Shaping a nanobody against an anti-sigma factor antagonist

A glycine stands out at this binding site as the only loop residue on an otherwise helical surface. Having no side chain, it leaves its backbone open to a partner. It belongs to our target, an anti-sigma factor antagonist from an Actinomycetes bacterium.

Target sequence: MELQRQDFDQQPRSASRPGSGVEQFHLVGMNGTRVVVATGEIDIASSPGLWVALSEAIAAGQGEVIVDLSGVTFIDSQGLNVLLRAYKALSPEGRELCLRSPRPQARKALEVSGVASVLRMDG

Starting nanobody: QVQLQESGGGLVQPGGSLRLSCAASGDVSSIIIMGWYRQSPGKQRELVATILDDGKINHVYSVKGRFTISRENAKNAWYLQMNSLKPEDTGVYYCHAFQFNGAQSWGQGTQVTVSS

Here is the predicted structure of the unmutated complex.
Amino acid sequence: MELQRQDFDQQPRSASRPGSGVEQFHLVGMNGTRVVVATGEIDIASSPGLWVALSEAIAAGQGEVIVDLSGVTFIDSQGLNVLLRAYKALSPEGRELCLRSPRPQARKALEVSGVASVLRMDG
Amino acid sequence: QVQLQESGGGLVQPGGSLRLSCAASGDVSSIIIMGWYRQSPGKQRELVATILDDGKINHVYSVKGRFTISRENAKNAWYLQMNSLKPEDTGVYYCHAFQFNGAQSWGQGTQVTVSS
Repeated sequence: MELQRQDFDQQPRSASRPGSGVEQFHLVGMNGTRVVVATGEIDIASSPGLWVALSEAIAAGQGEVIVDLSGVTFIDSQGLNVLLRAYKALSPEGRELCLRSPRPQARKALEVSGVASVLRMDG
Repeated sequence: QVQLQESGGGLVQPGGSLRLSCAASGDVSSIIIMGWYRQSPGKQRELVATILDDGKINHVYSVKGRFTISRENAKNAWYLQMNSLKPEDTGVYYCHAFQFNGAQSWGQGTQVTVSS
């Protein structure tokens, strides 16, 4: 069915919306460590969502924050900026930001920008 | 936006010293990370050292103890003091800035040649 609905607003908006089955950024907890699992492309359009997830992770725990990049296919300088913001929020508390499993594109972006020299990277 | 200009390269004997300078102009207060990179002939450009706007410094293993990155705020300048130079340090050295808004800038590079 390809009828693109114009929302004429008499419809009850109570009908369940198709939700994303997987959010691009979501937070999981693990013994005081918080993991933000990221997928897809991290760019100017998606970077605000990454920041929201990181902000929640920072507020929810007292230990390190991990960003799982194994599902990230692309990251640009806007995404790198968000990672630096998280690092700067954690650093005064003596907490670390750790990046897990960056794919080759993301690893190169981190290295060329100098951001990799600031953050710990595993896998 | 930021513009970067390197200086201080040259020819030096093994064991010698050079100090590279990177002068920045434009929106300099937006710089979060300043870095020195180098590119040897036939190789990819590689990081040498970084300094963050909060003063945190990192050097790659191959230059630890020999090179020192520093900043002079009054002149909007960053330096790479290079001591105990070796032939493998030969290459073009670039300064690089990562800015608050995610923008990145490179200088044009300065040649360092370590040769007897």

Numbering runs sequentially along each chain, without an antibody scheme. All structures and effects on binding here are judgments from computational prediction, and none is measured.

At the start, the nanobody's framework Tyr37 hydrogen-bonds to the backbone of that glycine, Gly114, and of neighboring Val112. Its Asp53 forms a salt bridge with target Lys88, and its CDR3 backbone bonds to target Ser77, Gln78 and Asn81. Each candidate is built from, and compared with, the working design, meaning the best nanobody so far.

The first candidate changes isoleucine 32 to leucine and isoleucine 33 to leucine in CDR1. Ile32 only grazes the target, while Ile33 rests on target Leu84 and Val115. Predicted affinity holds about level, and neither substitution is kept. Leu32 now meets target Leu84 and Lys88, and Leu33 shifts to Gly114, Val115 and Val118, so added contacts need not bring a gain.

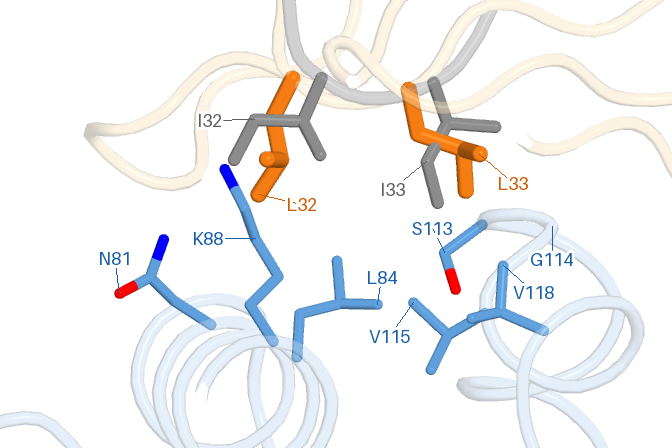
Isoleucines 32 and 33 to leucine, with old side chains gray, new ones orange, and target residues, including Leu84, Lys88 and Val115, blue. The close-ups each come from a single predicted structure, whose polar contacts are dashed; the description keeps to bonds found in a majority of the models.

Next come isoleucine 33 to tyrosine and, in CDR3, glutamine 104 to asparagine. Ile33 touches target Leu84 and Val115, and Gln104 lies against target Ser113. Computed binding goes down sharply, and no reliable complex emerges. Tyrosine may be too bulky here, though either substitution could be responsible.

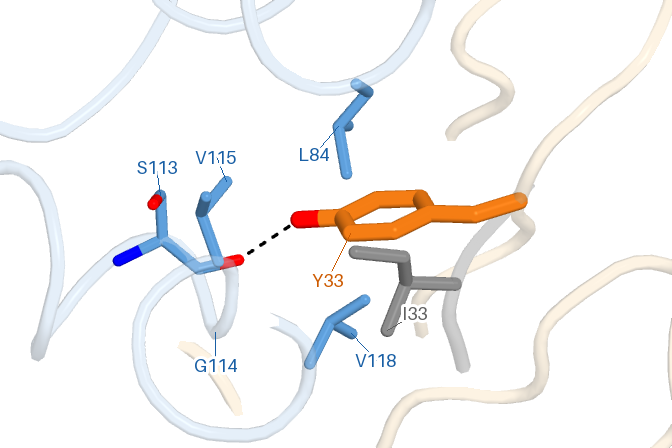
Isoleucine 33 to tyrosine, near target Leu84 and Val115.

In CDR2, a candidate changes threonine 50 to isoleucine and leucine 52 to methionine. Thr50 hydrogen-bonds to target Ser117, and Leu52 leans on target Tyr87 and Val118. The pair underperforms in silico. Met52 keeps the same partners, but Ile50 merely brushes the surface, suggesting that the lost hydrogen bond matters.

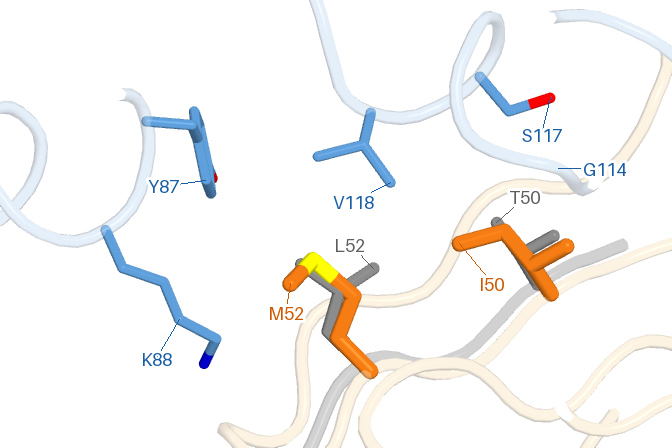
Threonine 50 to isoleucine and leucine 52 to methionine, with target Tyr87, Ser117 and Val118.

Another combines threonine 50 to tyrosine, at the Ser117 contact, with phenylalanine 98 to leucine. This CDR3 ring spans target Leu80, Asn81, Leu84, Ser113 and Val115. Predicted affinity falls steeply, leaving the nanobody's placement uncertain. Crowding at position 50 and underfilling at 98 are both plausible.

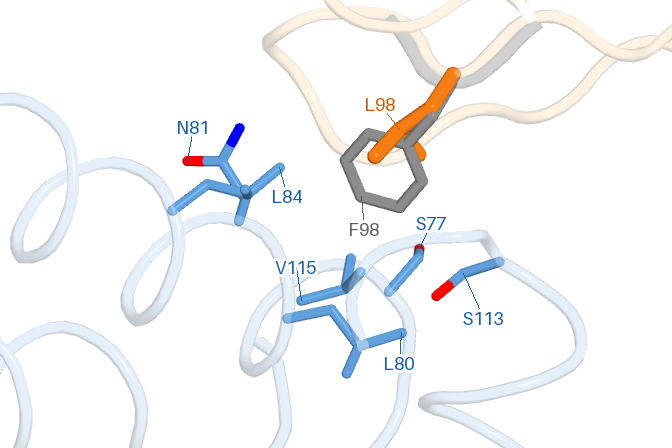
Phenylalanine 98 to leucine, overlaid on the earlier pose beside target Leu80, Asn81 and Leu84.

Threonine 50 to tyrosine is also paired with lysine 56 to histidine, replacing the partner of target Ser117 and a CDR2 residue that skims target Tyr87 and Val118. The modelled interface deteriorates badly and has no dependable geometry. Suspicion falls on the large tyrosine shared with the previous candidate, although it is not tested alone.

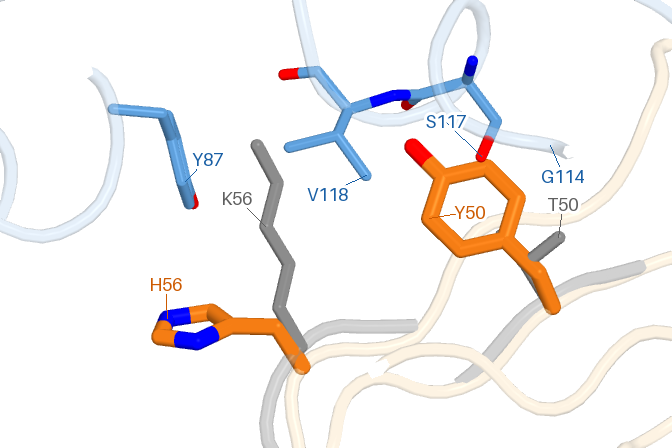
Threonine 50 to tyrosine and lysine 56 to histidine, overlaid on the earlier pose near target Tyr87 and Ser117.

Now consider phenylalanine 98 to tyrosine with glutamine 104 to glutamate. Both original residues touch target Ser113. The combination is predicted to impair binding severely, and its contacts cannot be trusted. Burying a hydroxyl or a charge costs interactions with water, which may be the difficulty.

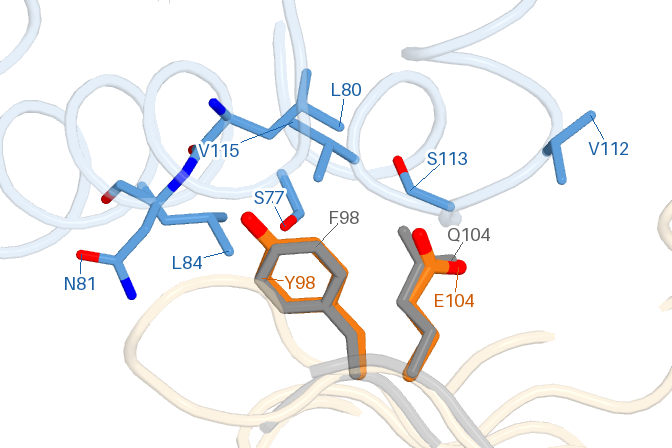
Phenylalanine 98 to tyrosine and glutamine 104 to glutamate, overlaid on the earlier pose by target Leu80, Leu84 and Ser113.

The next candidate joins isoleucine 33 to leucine with asparagine 101 to glycine. Ile33 sits on target Leu84 and Val115, while Asn101, in CDR3, bonds through its backbone to target Gln78. Predicted affinity rises, and both substitutions enter the working design. Leu33 contacts target Gly114, Val115 and Val118, and the Gly101 backbone reaches both Gln78 and Asn81. Meanwhile, the nanobody's Phe100 loses its backbone bond to Asn81, and its Gln104 eases off Ser113. Glycine's flexibility may let the loop settle more comfortably. The earlier neutral result with Leu33 hints that glycine contributes, but neither substitution is isolated.

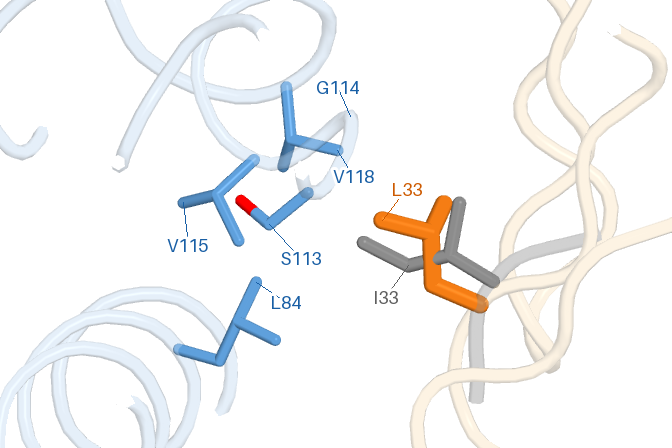
Isoleucine 33 to leucine, with target Gly114, Val115 and Val118.

At the base of CDR3, histidine 96 to tyrosine alters a residue resting on target Ser113. Computed binding goes down. Tyr96 gains a hydrogen bond to the Ser113 backbone, but the nanobody's Leu33 loses target Val115. The larger ring seems to win its bond at the expense of nearby packing.

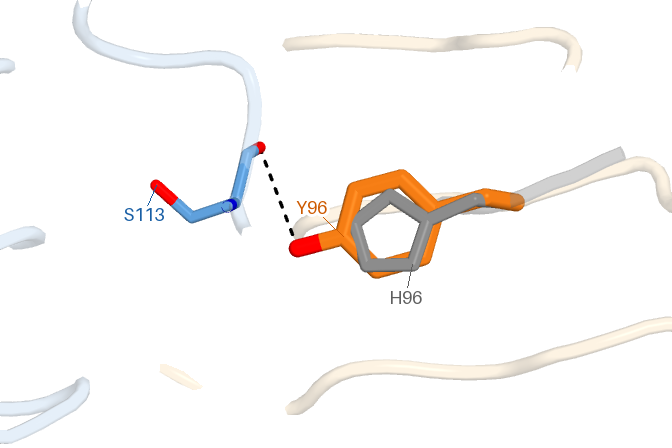
Histidine 96 to tyrosine, beside target Ser113.

Leucine 33 to threonine comes with leucine 52 to isoleucine. Both leucines touch target Val118, and Leu52 also meets Tyr87. This candidate underperforms heavily in silico, with no settled binding mode. Both replacements branch close to the backbone and threonine is polar, so they may cover this hydrophobic patch poorly.

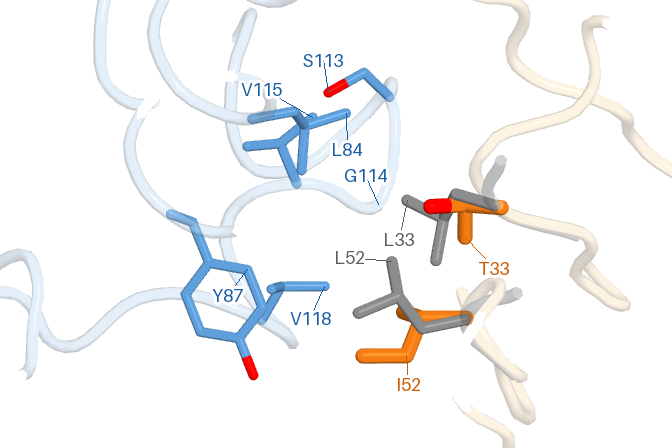
Leucine 33 to threonine and leucine 52 to isoleucine, overlaid on the earlier pose near target Tyr87, Val115 and Val118.

Within CDR3, phenylalanine 98 to leucine is coupled with glycine 101 to asparagine. The ring covers target Leu80 and Leu84, and the glycine bonds to Gln78 and Asn81. Predicted affinity plunges, and the arrangement becomes unclear. A smaller anchor and the return of a stiffer loop could both contribute.

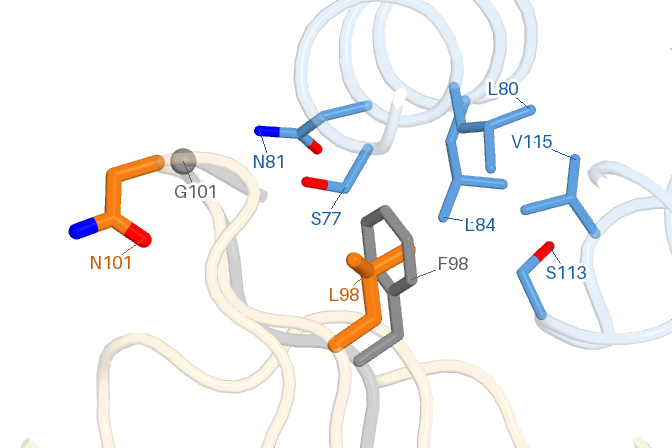
Phenylalanine 98 to leucine and glycine 101 to asparagine, with target Leu80, Asn81 and Leu84.

Glycine 101 to arginine and glutamine 104 to histidine replace that same backbone partner of Gln78 and Asn81 and a residue now only skirting target Ser77 and Ser113. Computed binding drops a long way, without a credible docking position. Lost loop flexibility is one possible cause.

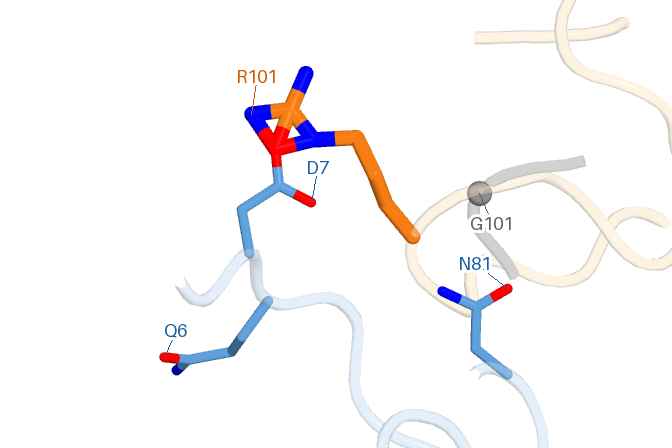
Glycine 101 to arginine, with target Gln6, Asp7 and Asn81.

Take phenylalanine 98 to isoleucine with glutamine 99 to alanine. The ring presses against target Leu80, Asn81 and Leu84, whereas Gln99 hardly reaches Asn81. The modelled interface deteriorates greatly and cannot be placed with confidence. The ring's broader contacts make its loss the likelier explanation.

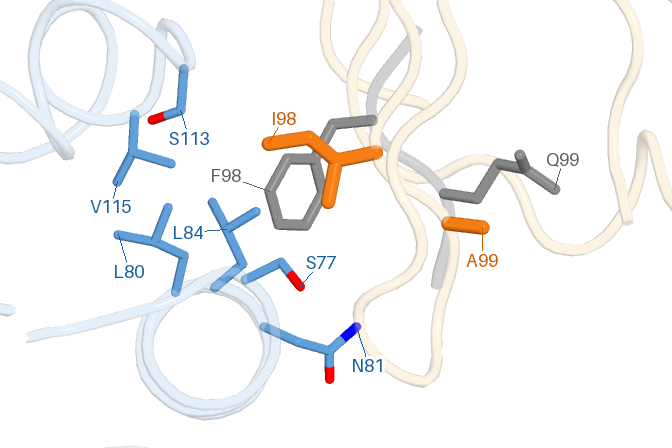
Phenylalanine 98 to isoleucine and glutamine 99 to alanine, near target Leu80, Asn81 and Leu84.

Phenylalanine 100 to aspartate exchanges another CDR3 ring, one in glancing contact with target Asn81. The substitution is predicted to improve binding and joins the working design. Asp100 forms a salt bridge with target Arg85. The gain probably comes from trading an underused hydrophobic group for a complementary charge.

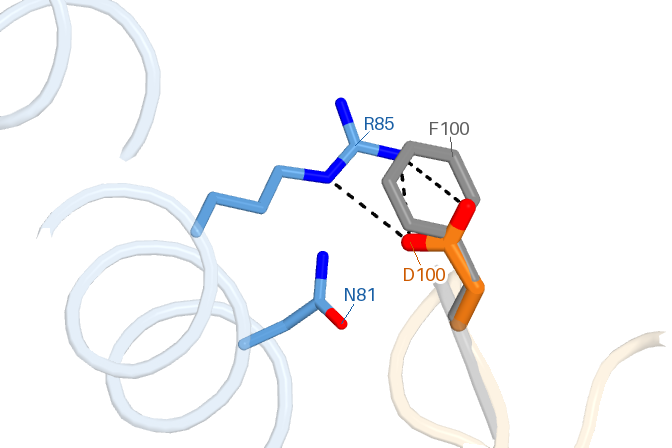
Phenylalanine 100 to aspartate, with target Asn81 and Arg85.

Leucine 52 to arginine puts a charge where CDR2 meets target Tyr87 and Val118. Predicted affinity falls drastically, and no trustworthy structure results. A long, charged side chain probably suits this nonpolar patch poorly.

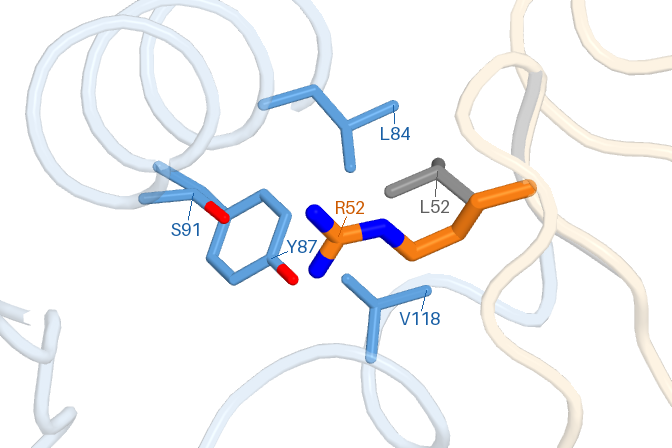
Leucine 52 to arginine, overlaid on the earlier pose beside target Tyr87 and Val118.

Phenylalanine 98 to valine changes only the residue lying across target Ser77, Leu80, Asn81, Leu84 and Ser113. Computed binding goes far down, with the complex left unresolved. Here position 98 alone is responsible, presumably because valine cannot fill the space the ring occupies.

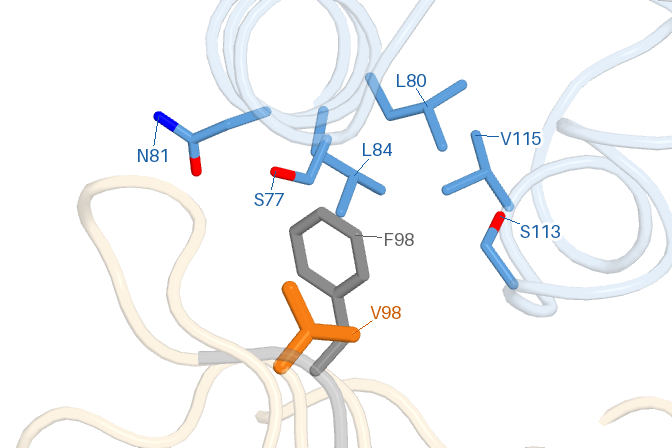
Phenylalanine 98 to valine, among target Leu80, Leu84 and Ser113.

Threonine 50 to serine accompanies glycine 102 to histidine. Thr50 bonds to target Ser117, and the Gly102 backbone, in CDR3, to target Ser77. The pair is predicted to impair binding greatly and yields no firm placement. Since serine keeps a hydroxyl, the cause may be the missing threonine methyl or added bulk in the loop.

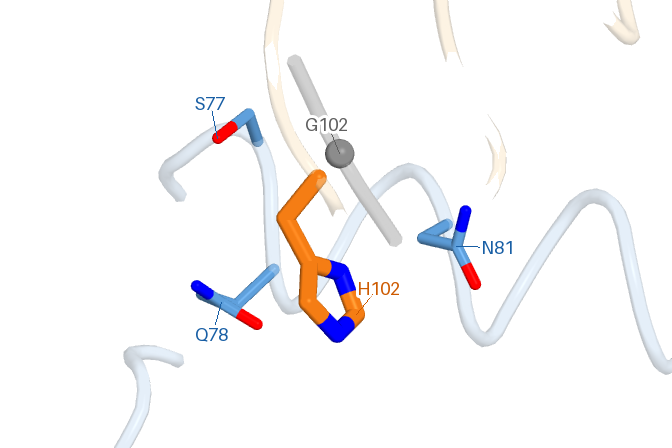
Glycine 102 to histidine, near target Ser77, Gln78 and Asn81.

Another candidate changes leucine 33 to methionine and threonine 50 to leucine. Leu33 covers target Gly114, Val115 and Val118, and Thr50 bonds to Ser117. The modelled interface deteriorates markedly. Met33 lets go of Val118, Leu50 lies against Gly114 and Val118 without bonding to Ser117, and the nanobody's Asn58 also loses its packing there. New hydrophobic contact apparently cannot replace the hold on Ser117.

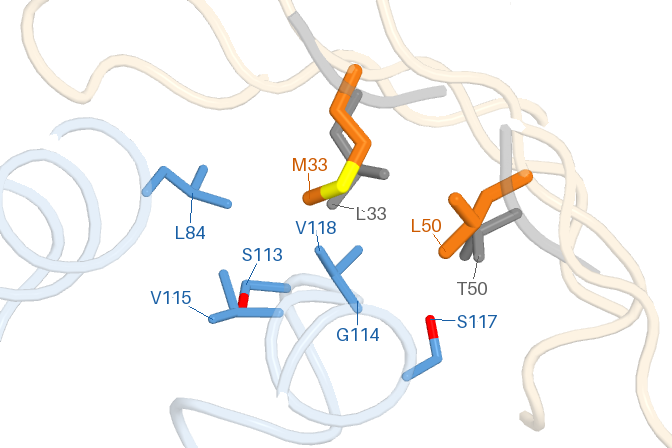
Leucine 33 to methionine and threonine 50 to leucine, with target Gly114, Ser117 and Val118.

The best design overall carries isoleucine 33 to leucine, phenylalanine 100 to aspartate and asparagine 101 to glycine, and it far outperforms the start in silico.

Final nanobody: QVQLQESGGGLVQPGGSLRLSCAASGDVSSIILMGWYRQSPGKQRELVATILDDGKINHVYSVKGRFTISRENAKNAWYLQMNSLKPEDTGVYYCHAFQDGGAQSWGQGTQVTVSS

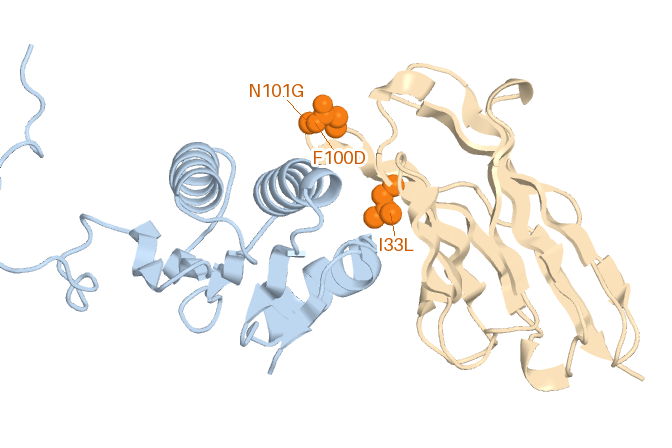
The whole final complex, with the target pale blue, the nanobody pale orange and side chains that differ from the start as orange spheres.

For this target, the predictions favor a hydrophobic center: Phe98 against the target's Leu80 and Leu84, Leu33 against its Val115 and Val118, and Leu52 against its Tyr87. Around that center they favor matched polar groups, with Asp53 and Asp100 facing target Lys88 and Arg85, Thr50 and Asn58 holding target Ser117, and Tyr37 bonding to the backbone at target Val112 and Gly114. Glycines at 101 and 102 appear to suit the close approach of the CDR3 backbone.

Single substitutions argue against a small side chain at 98, arginine at 52 and tyrosine at 96. Paired ones caution, less conclusively, against other replacements for Phe98, replacing Thr50, and adding bulk at 101 or 102.